# Antibody Fv variants against a bacterial DUF86 domain-containing protein

The target was a bacterial DUF86 domain-containing protein: MNPDIVLNKIEVIRRCLSRIEEEYANDDRNLQNFTKQDSIILNLQRCCEASIDLAMHAVSELQVGVPQTSRDAFDILLSQGIIDEKLAGNMKAMVGFRNIAAHDYQAVQLEILKAILNKHLADFIAFTNALKKFASS

The starting Fv, numbered sequentially along each chain, was: VH: QVQLVQSGAEVKKPGSSVKVSCKASGYIFTDYDIHWVRQAPGQGLEWIGVIEPFYGFTAYNQKFKGRATITADKSTSTAYMELSSLRSEDTAVYYCAREGVDESGFSIGLDVWGQGTLVTVSS VL: QIQLTQSPSSLSASVGDRVTITCSASSSVYDIYWYQQKPGKAPKAWIYKTSNLQSGVPSRFSGSGSGTDYTLTISSLQPEDFATYYCQQQRLYSFTFGGGTKVEIK

Predicted structure:
Amino acid sequence: MNPDIVLNKIEVIRRCLSRIEEEYANDDRNLQNFTKQDSIILNLQRCCEASIDLAMHAVSELQVGVPQTSRDAFDILLSQGIIDEKLAGNMKAMVGFRNIAAHDYQAVQLEILKAILNKHLADFIAFTNALKKFASS
Amino acid sequence: QVQLVQSGAEVKKPGSSVKVSCKASGYIFTDYDIHWVRQAPGQGLEWIGVIEPFYGFTAYNQKFKGRATITADKSTSTAYMELSSLRSEDTAVYYCAREGVDESGFSIGLDVWGQGTLVTVSS
Amino acid sequence: QIQLTQSPSSLSASVGDRVTITCSASSSVYDIYWYQQKPGKAPKAWIYKTSNLQSGVPSRFSGSGSGTDYTLTISSLQPEDFATYYCQQQRLYSFTFGGGTKVEIK
């Protein structure tokens, strides 16, 4: 296993999360600023993409099957005990957000974005911690 | 056993800088984030910032951005915090602390603390 | 930035008393973490993710809450529990401590 690939994706996720926090500053009013909103959505999309890539890479190292979808990768990590059910469910939901953000930016629902920013950014951190431990073993 | 051991007390003049060290032992240094927290005499706890020691990713309390610099040396398992342009209100005990994680990767808080380093800023 | 307001700032209690400390956040937080600090010592991790006791923390301690309002409760105060207690939130890279609650002997 090449740990530099895993850790590089983790570093991308952490940089994107830091950028989201800088722009959002835990204040929903910042979402009224289109420049800040665009930066937040772009960095959240990048967090999702890097997480999917990391999950797919980890699954390829396990050699336990070929995921049919991005969501399947998280289910395989769950089945292998690398992440728990709550985290797997939340990360699979982020695939849905990434798909909307990538294909139809104007369909991004503000209430879903607020929920992610207020409740679910820590899921990315937990995912990076779980995968960092997996890569170290 | 997991341990964080900090450098000794410092007395500084206003306008100078201080660099506090935090040596980790008993765990894989690069697996856990290191935070810096200070406590002025008779006051509460104030977060300064964090470092992820493998890549050196850092984040800071906005209050200290531009004055605080947090670094890590993987080869010695040591984190550092440097605070520049010192003022009398920077007189405090400075702590390093490790952020623990559970088996699922979620934070369990600052689970291991250094003994603290008193920095006194006086003219 | 999220502000944490602890109440009360200090309290006096007798051994055996039930003690409740509150921590109110200026906006919703993920979870609240609690630390115990005795004079001259570094803080100790006490409760994580709102309600989980750190290893070695006696079962007389409990934490609860959600959204903006959180509590730490000591069901029957013991002599070793006289300390200052801090709440803390960690929203990604925005860490905030409450002002502390000093629990003193009556």
């Amino acid at each position: 296993m090449n740990p530099d690939i895993v850790l590089n994706k983790i570093e991308v996720i952490r940089r994107c999360l830091s950028r989201i926090e800088e722009e959002y500053a835990n204040d929903d009013r910042n979402l009224q600023n289109f420049t800040k909103q665009d930066s937040i959505i772009l960095n959240l999309q990048r967090c999702c993409e890097a997480s999917i890539d990391l999950a797919m890479h980890a699954v390829s190292e396990l050699q336990v099957g070929v995921p049919q979808t991005s969501r399947d990768a998280f289910d395989i990590l769950l089945s292998q005990g690398i992440i728990d059910e709550k985290l797997a469910g939340n990360m699979k939901a982020m695939v849905g957000f990434r798909n909307i953000a990538a294909h139809d930016y104007q369909a991004v629902q503000l209430e879903i974005l607020k929920a992610i920013l207020n409740k679910h950014l820590a899921d990315f951190i937990a995912f990076t911690n779980a995968l960092k431990k997996f890569a170290s073993s | 056993q997991v341990q964080l051991v900090q450098s000794g007390a410092e007395v500084k003049k206003p306008g100078s800088s201080v660099k506090v060290s935090c040596k980790a032992s008993g765990y894989i240094f690069t697996d856990y984030d290191i935070h810096w927290v200070r406590q002025a005499p008779g006051q509460g706890l104030e977060w300064i910032g964090v470092i992820e020691p493998f890549y050196g990713f850092t984040a800071y309390n906005q209050k200290f951005k531009g004055r605080a610099t947090i670094t890590a040396d993987k080869s010695t398992s040591t984190a550092y915090m440097e605070l520049s342009s010192l003022r009398s209100e920077d007189t405090a005990v400075y702590y390093c602390a490790r952020e623990g994680v559970d088996e699922s990767g979620f934070s369990i808080g600052l689970d291991v603390w250094g003994q603290g380093t008193l920095v006194t800023v006086s003219s | 930035q999220i502000q944490l307001t602890q109440s009360p700032s200090s309290l006096s209690a007798s051994v055996g008393d039930r003690v409740t400390i509150t921590c109110s956040a200026s906006s919703s937080v993920y979870d609240i973490y609690w630390y115990q600090q005795k004079p001259g010592k570094a803080p100790k991790a006490w409760i994580y993710k709102t309600s989980n006791l750190q290893s070695g923390v006696p079962s007389r301690f409990s934490g609860s809450g959600s959204g903006t309002d959180y509590t730490l409760t000591i069901s029957s105060l013991q002599p070793e529990d006289f300390a200052t207690y801090y709440c803390q939130q960690q929203r990604l890279y925005s860490f905030t401590f409450g002002g502390g609650t000093k629990v003193e002997i009556k």

All structures and binding effects described here were computed rather than measured.

## CDR-H2 and CDR-L3

The first mutant combined VH F57D with VL Y93R, and the predicted effect on binding, judged against the starting design, was a reduction. Both original rings had rested against target S18, and VH F57 also against target R14. The mutant could not be placed reliably on the target. Charged side chains were probably poor substitutes for aromatic packing on this helix, although neither replacement could be blamed alone.

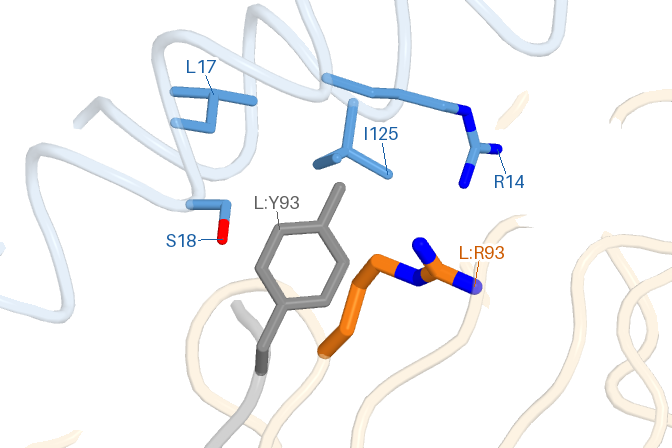
VL Y93R near target R14, L17, S18 and I125, with the old side chain gray, the new one orange and target residues blue. Dashes in these pictures mark polar contacts in a single prediction; the discussion ignores those that don't recur across predictions.

The computed effect of VL Y93Q alone was detrimental. Again no dependable binding arrangement emerged. Glutamine can form hydrogen bonds as tyrosine does but lacks its flat ring, which suggested that the ring beside target S18 mattered.

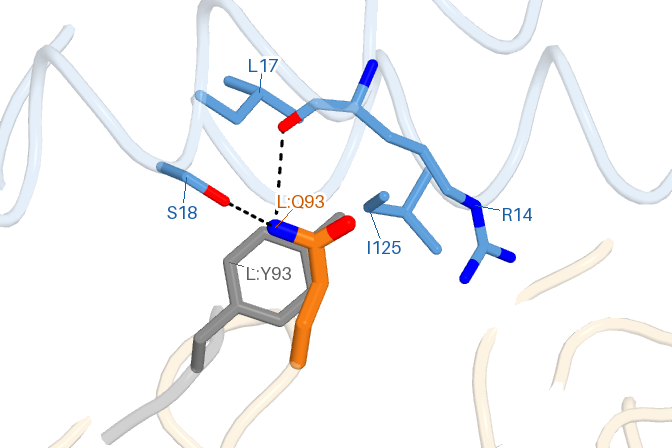
VL Y93Q beside target R14, L17, S18 and I125.

With VH E52H, F54M and V101D plus VL R91V, the modelled complex seemed more loosely bound. VH E52 and VL R91 had formed salt bridges with target K132 and E21, respectively. VH F54 had lain against target L7, while VH V101 only grazed target N129 and K133. Removing the bridging charges was a plausible cause, but the mutant's placement was too uncertain to show new contacts.

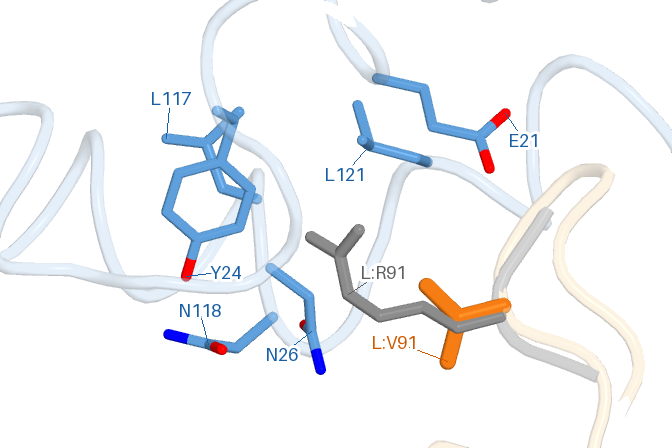
VL R91V among target E21, Y24, N26, L117 and L121.

In the model, VH E52Q appeared to leave the Fv worse at binding the target. The glutamate had lain against target R14 and paired with target K132, whereas the mutant had no well-defined position. Because glutamine preserves the size of glutamate without its charge, the result pointed to a need for negative charge between these basic residues.

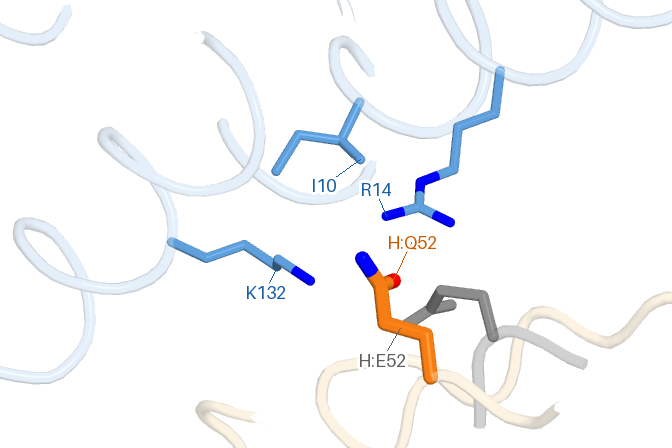
VH E52Q with target I10, R14 and K132.

## The light-chain loops and their heavy-chain neighbors

The next mutant carried VL Y30N and R91F, and its predicted binding was far stronger than that of the starting design. VL Y30 had touched target N118 and K119 and hydrogen-bonded to the backbone of target L117; the asparagine bonded to the N118 backbone instead. VL F91 gave up the arginine's salt bridge and hydrogen bonds but settled against target E21, Y24, N26 and L121, while VL S94 gained a hydrogen bond to target E21.

This partly nonpolar patch may have suited a ring better than a charge, though the two replacements were not separated. Both were kept in the best design so far.

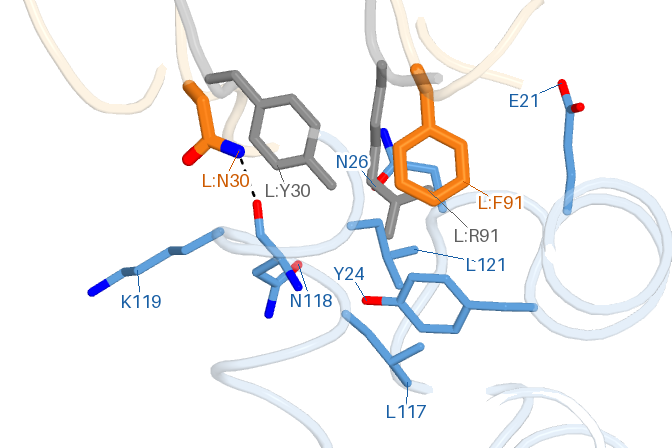
VL R91F and Y30N with target E21, Y24, N26, L117, N118, K119 and L121.

For VH F54Y and S104H with VL F91S and Y93G, the predicted effect on binding, relative to the best design so far, was a large reduction. VH F54 had contacted target L7, and VH S104 had hydrogen-bonded to target D84. VL F91 had covered the patch around target Y24, and VL Y93 by then lay against target R14, L17 and I125. No trustworthy arrangement was obtained for the mutant, perhaps because serine and glycine could not fill the space left by the VL rings.

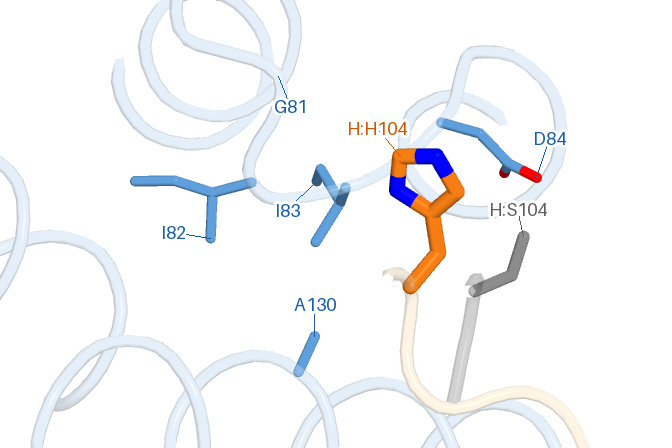
VH S104H near target G81, I82, I83, D84 and A130.

## CDR-H2 at the target's N-terminal helix

The modelled effect of VH Y55V on binding was highly favorable. Tyrosine had contacted target L7, N8 and E11, with hydrogen bonds to L7 and N8. Valine lost those bonds and fitted against target L7, I10 and E11. Its neighbor VH F54 now reached target V6 and I10, and VH E52 added packing against target K132. The smaller side chain apparently let the loop sit more snugly on the hydrophobic face of the helix, outweighing the lost polar contacts. The replacement was carried forward.

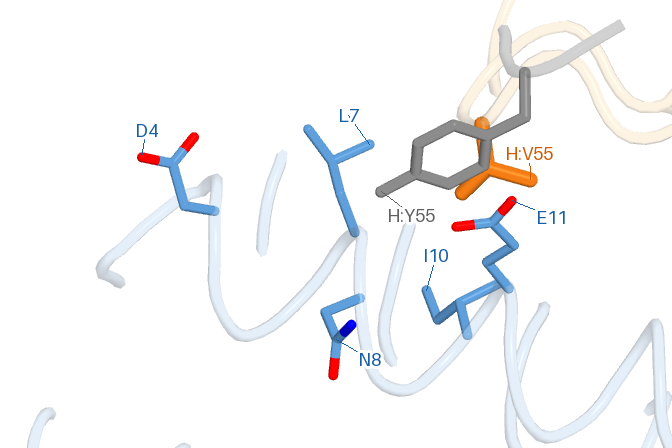
VH Y55V against target D4, L7, N8, I10 and E11.

## CDR-H3 and the surrounding loops

With VH F106P and VL N30V, the predicted complex seemed less tightly bound. The phenylalanine had spanned target A122, D123 and A126, but proline reached only A126. Valine merely brushed target N118 and K119, losing the asparagine's hydrogen bond, and the bond from VH S104 to target D84 also disappeared. New contacts from VH V101 and D102 around target K133 evidently did not compensate.

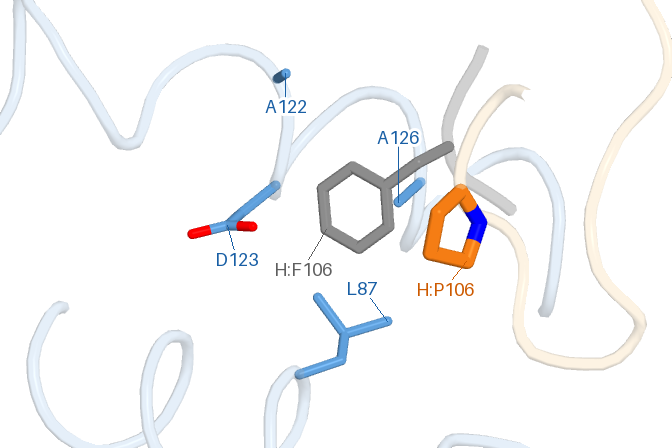
VH F106P beside target L87, A122, D123 and A126.

In the model, VH G105R and VL L92W appeared to leave the Fv much worse at binding. Arginine kept the glycine's backbone hydrogen bond to target N129 and added packing around it. Tryptophan retained the leucine's contacts with target E21 and L121 but exchanged target L17 for A122. VL Y93 also lost target L17, and VH D31 traded a hydrogen bond to target S136 for a salt bridge to K133. The bulky indole may have displaced CDR-L3, but the contacts did not clearly explain so large a decline.

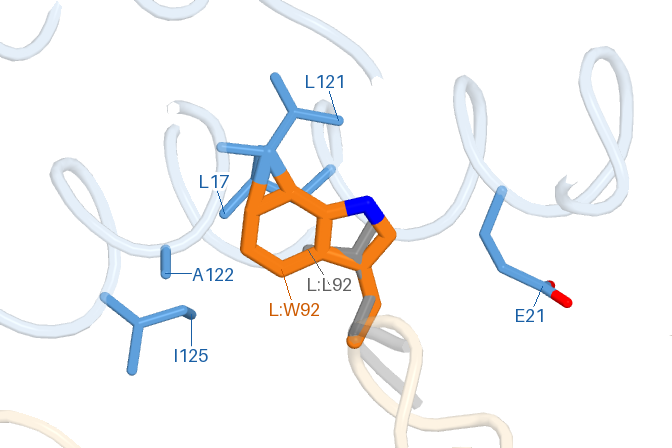
VL L92W among target L17, E21, L121, A122 and I125.

Another mutant joined VH D31L and F106L to VL Y93F and S94T, and its computed binding was stronger than that of the best design so far. VH L31 leaned on target K132 in place of the aspartate's bond to target S136, while VH E52 lost its packing on that lysine but kept the salt bridge. VH L106 held target A122 and A126, though not D123.

VL F93 lost the tyrosine's hydrogen bond to target R14, kept its packing, and added contact with target I125 and a backbone hydrogen bond to target E21. VL T94 bonded to that glutamate through both backbone and side chain, where serine had only rested against it. This polar anchoring may have supplied the gain, but no replacement was tested alone. All four were retained.

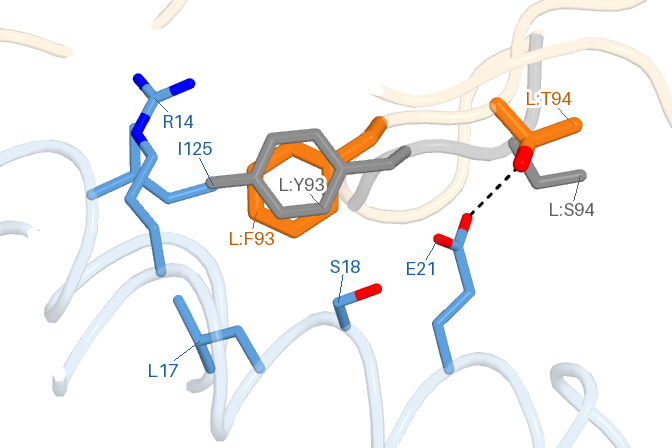
VL Y93F and S94T with target R14, L17, S18, E21 and I125.

## Around target R14, N129 and K132

The expected effect of VH E52D, F54I and S104Q with VL N30Q, compared with the best design so far, was a reduction in binding. Aspartate kept the salt bridge to target K132 and added one to R14, and VL Q30 preserved the bond to the target N118 backbone. However, isoleucine lost the ring's contacts with target V6 and I10, VH Q104 no longer bonded to target D84, and VH T30 lost its backbone bond to target K132. These losses probably outweighed the added charge pairing.

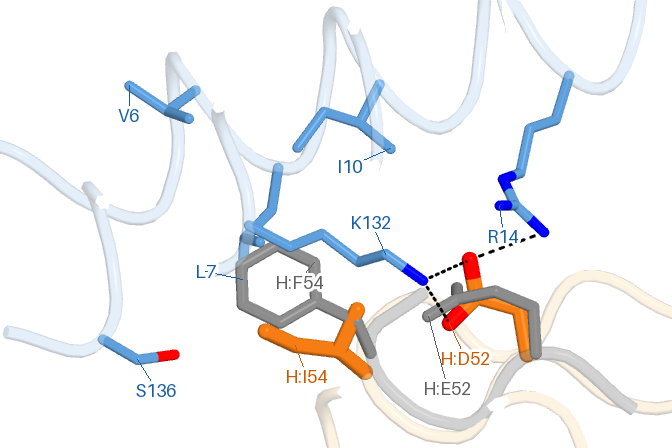
VH F54I and E52D near target V6, L7, I10, R14 and K132.

The predicted effect of VH T30V, E52Y and V55I with VL T94I was severely detrimental. VH V30 and Y52 lost the backbone hydrogen bond and the salt bridge, respectively, to target K132, although VH L31 gained a backbone bond there. VL I94 touched target E21 without the threonine's hydrogen bonds. VH I55 kept the valine's partners, but VH F54 lost target V6. Stripping polar partners from charged target residues was a likely cause, consistent with VH E52Q.

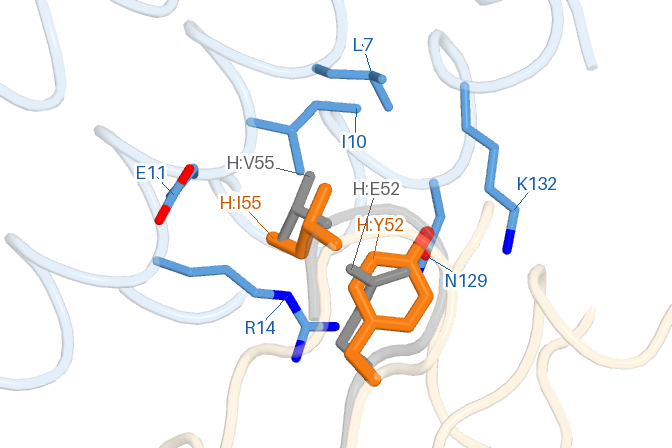
VH V55I and E52Y with target L7, I10, E11, R14 and K132.

With VH G105F, the modelled complex seemed about as tightly bound as before. The backbone hydrogen bond to target N129 persisted, and the ring added contacts with target A126, N129, A130 and K133. The contacts did not explain why this extra packing brought no benefit, and glycine was kept.

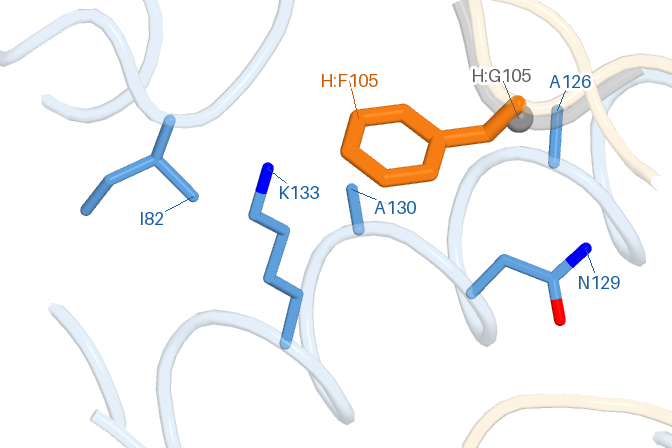
VH G105F beside target I82, A126, N129, A130 and K133.

In the model, VH D33E and VL L92I appeared to leave the Fv neither better nor worse at binding. The longer acid preserved the salt bridge to target R14. Isoleucine kept target E21 and L121 but lost L17, and VH V55 lost contact with target E11. Conserving charge and hydrophobic character seemed sufficient here, and neither replacement was adopted.

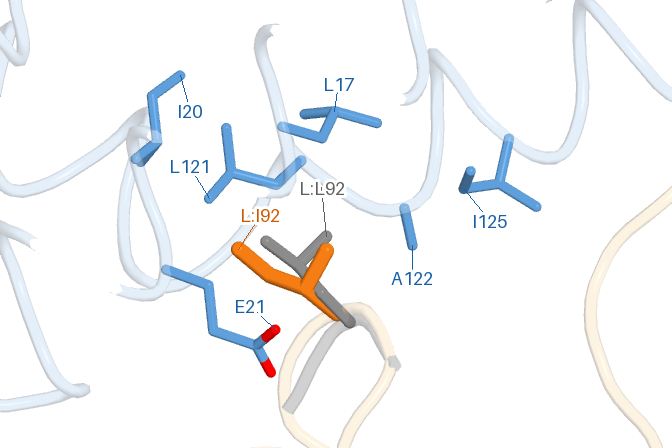
VL L92I among target L17, I20, E21, L121 and I125.

## The whole interface

The best design overall carried VH D31L, Y55V and F106L with VL Y30N, R91F, Y93F and S94T, and was predicted to bind far better than the starting Fv.

Its sequence was: VH: QVQLVQSGAEVKKPGSSVKVSCKASGYIFTLYDIHWVRQAPGQGLEWIGVIEPFVGFTAYNQKFKGRATITADKSTSTAYMELSSLRSEDTAVYYCAREGVDESGLSIGLDVWGQGTLVTVSS VL: QIQLTQSPSSLSASVGDRVTITCSASSSVNDIYWYQQKPGKAPKAWIYKTSNLQSGVPSRFSGSGSGTDYTLTISSLQPEDFATYYCQQQFLFTFTFGGGTKVEIK

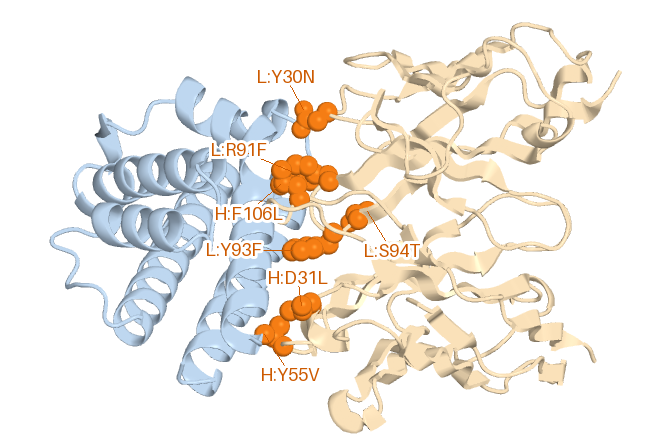
The whole final complex, with the target pale blue, the Fv pale orange and side chains that differ from the start as orange spheres.

The predictions favored close nonpolar packing supported by specific polar partners. The clearest evidence, from single replacements, supported an acid at VH 52 facing target K132, a compact hydrophobic residue at VH 55 against target L7 and I10, and an aromatic ring at VL 93. Combined replacements suggested, less directly, phenylalanine at VH 54 and VL 91, a medium aliphatic side chain at VL 92, and small hydrogen-bonding residues at VL 30, VL 94 and VH 104. Either acid served at VH 33 opposite target R14.

The predictions disfavored neutralizing VH 52 and exchanging interface rings for charged, polar or very small side chains. Proline at VH 106 and tryptophan at VL 92 were also suspect, although each was tried only alongside another replacement.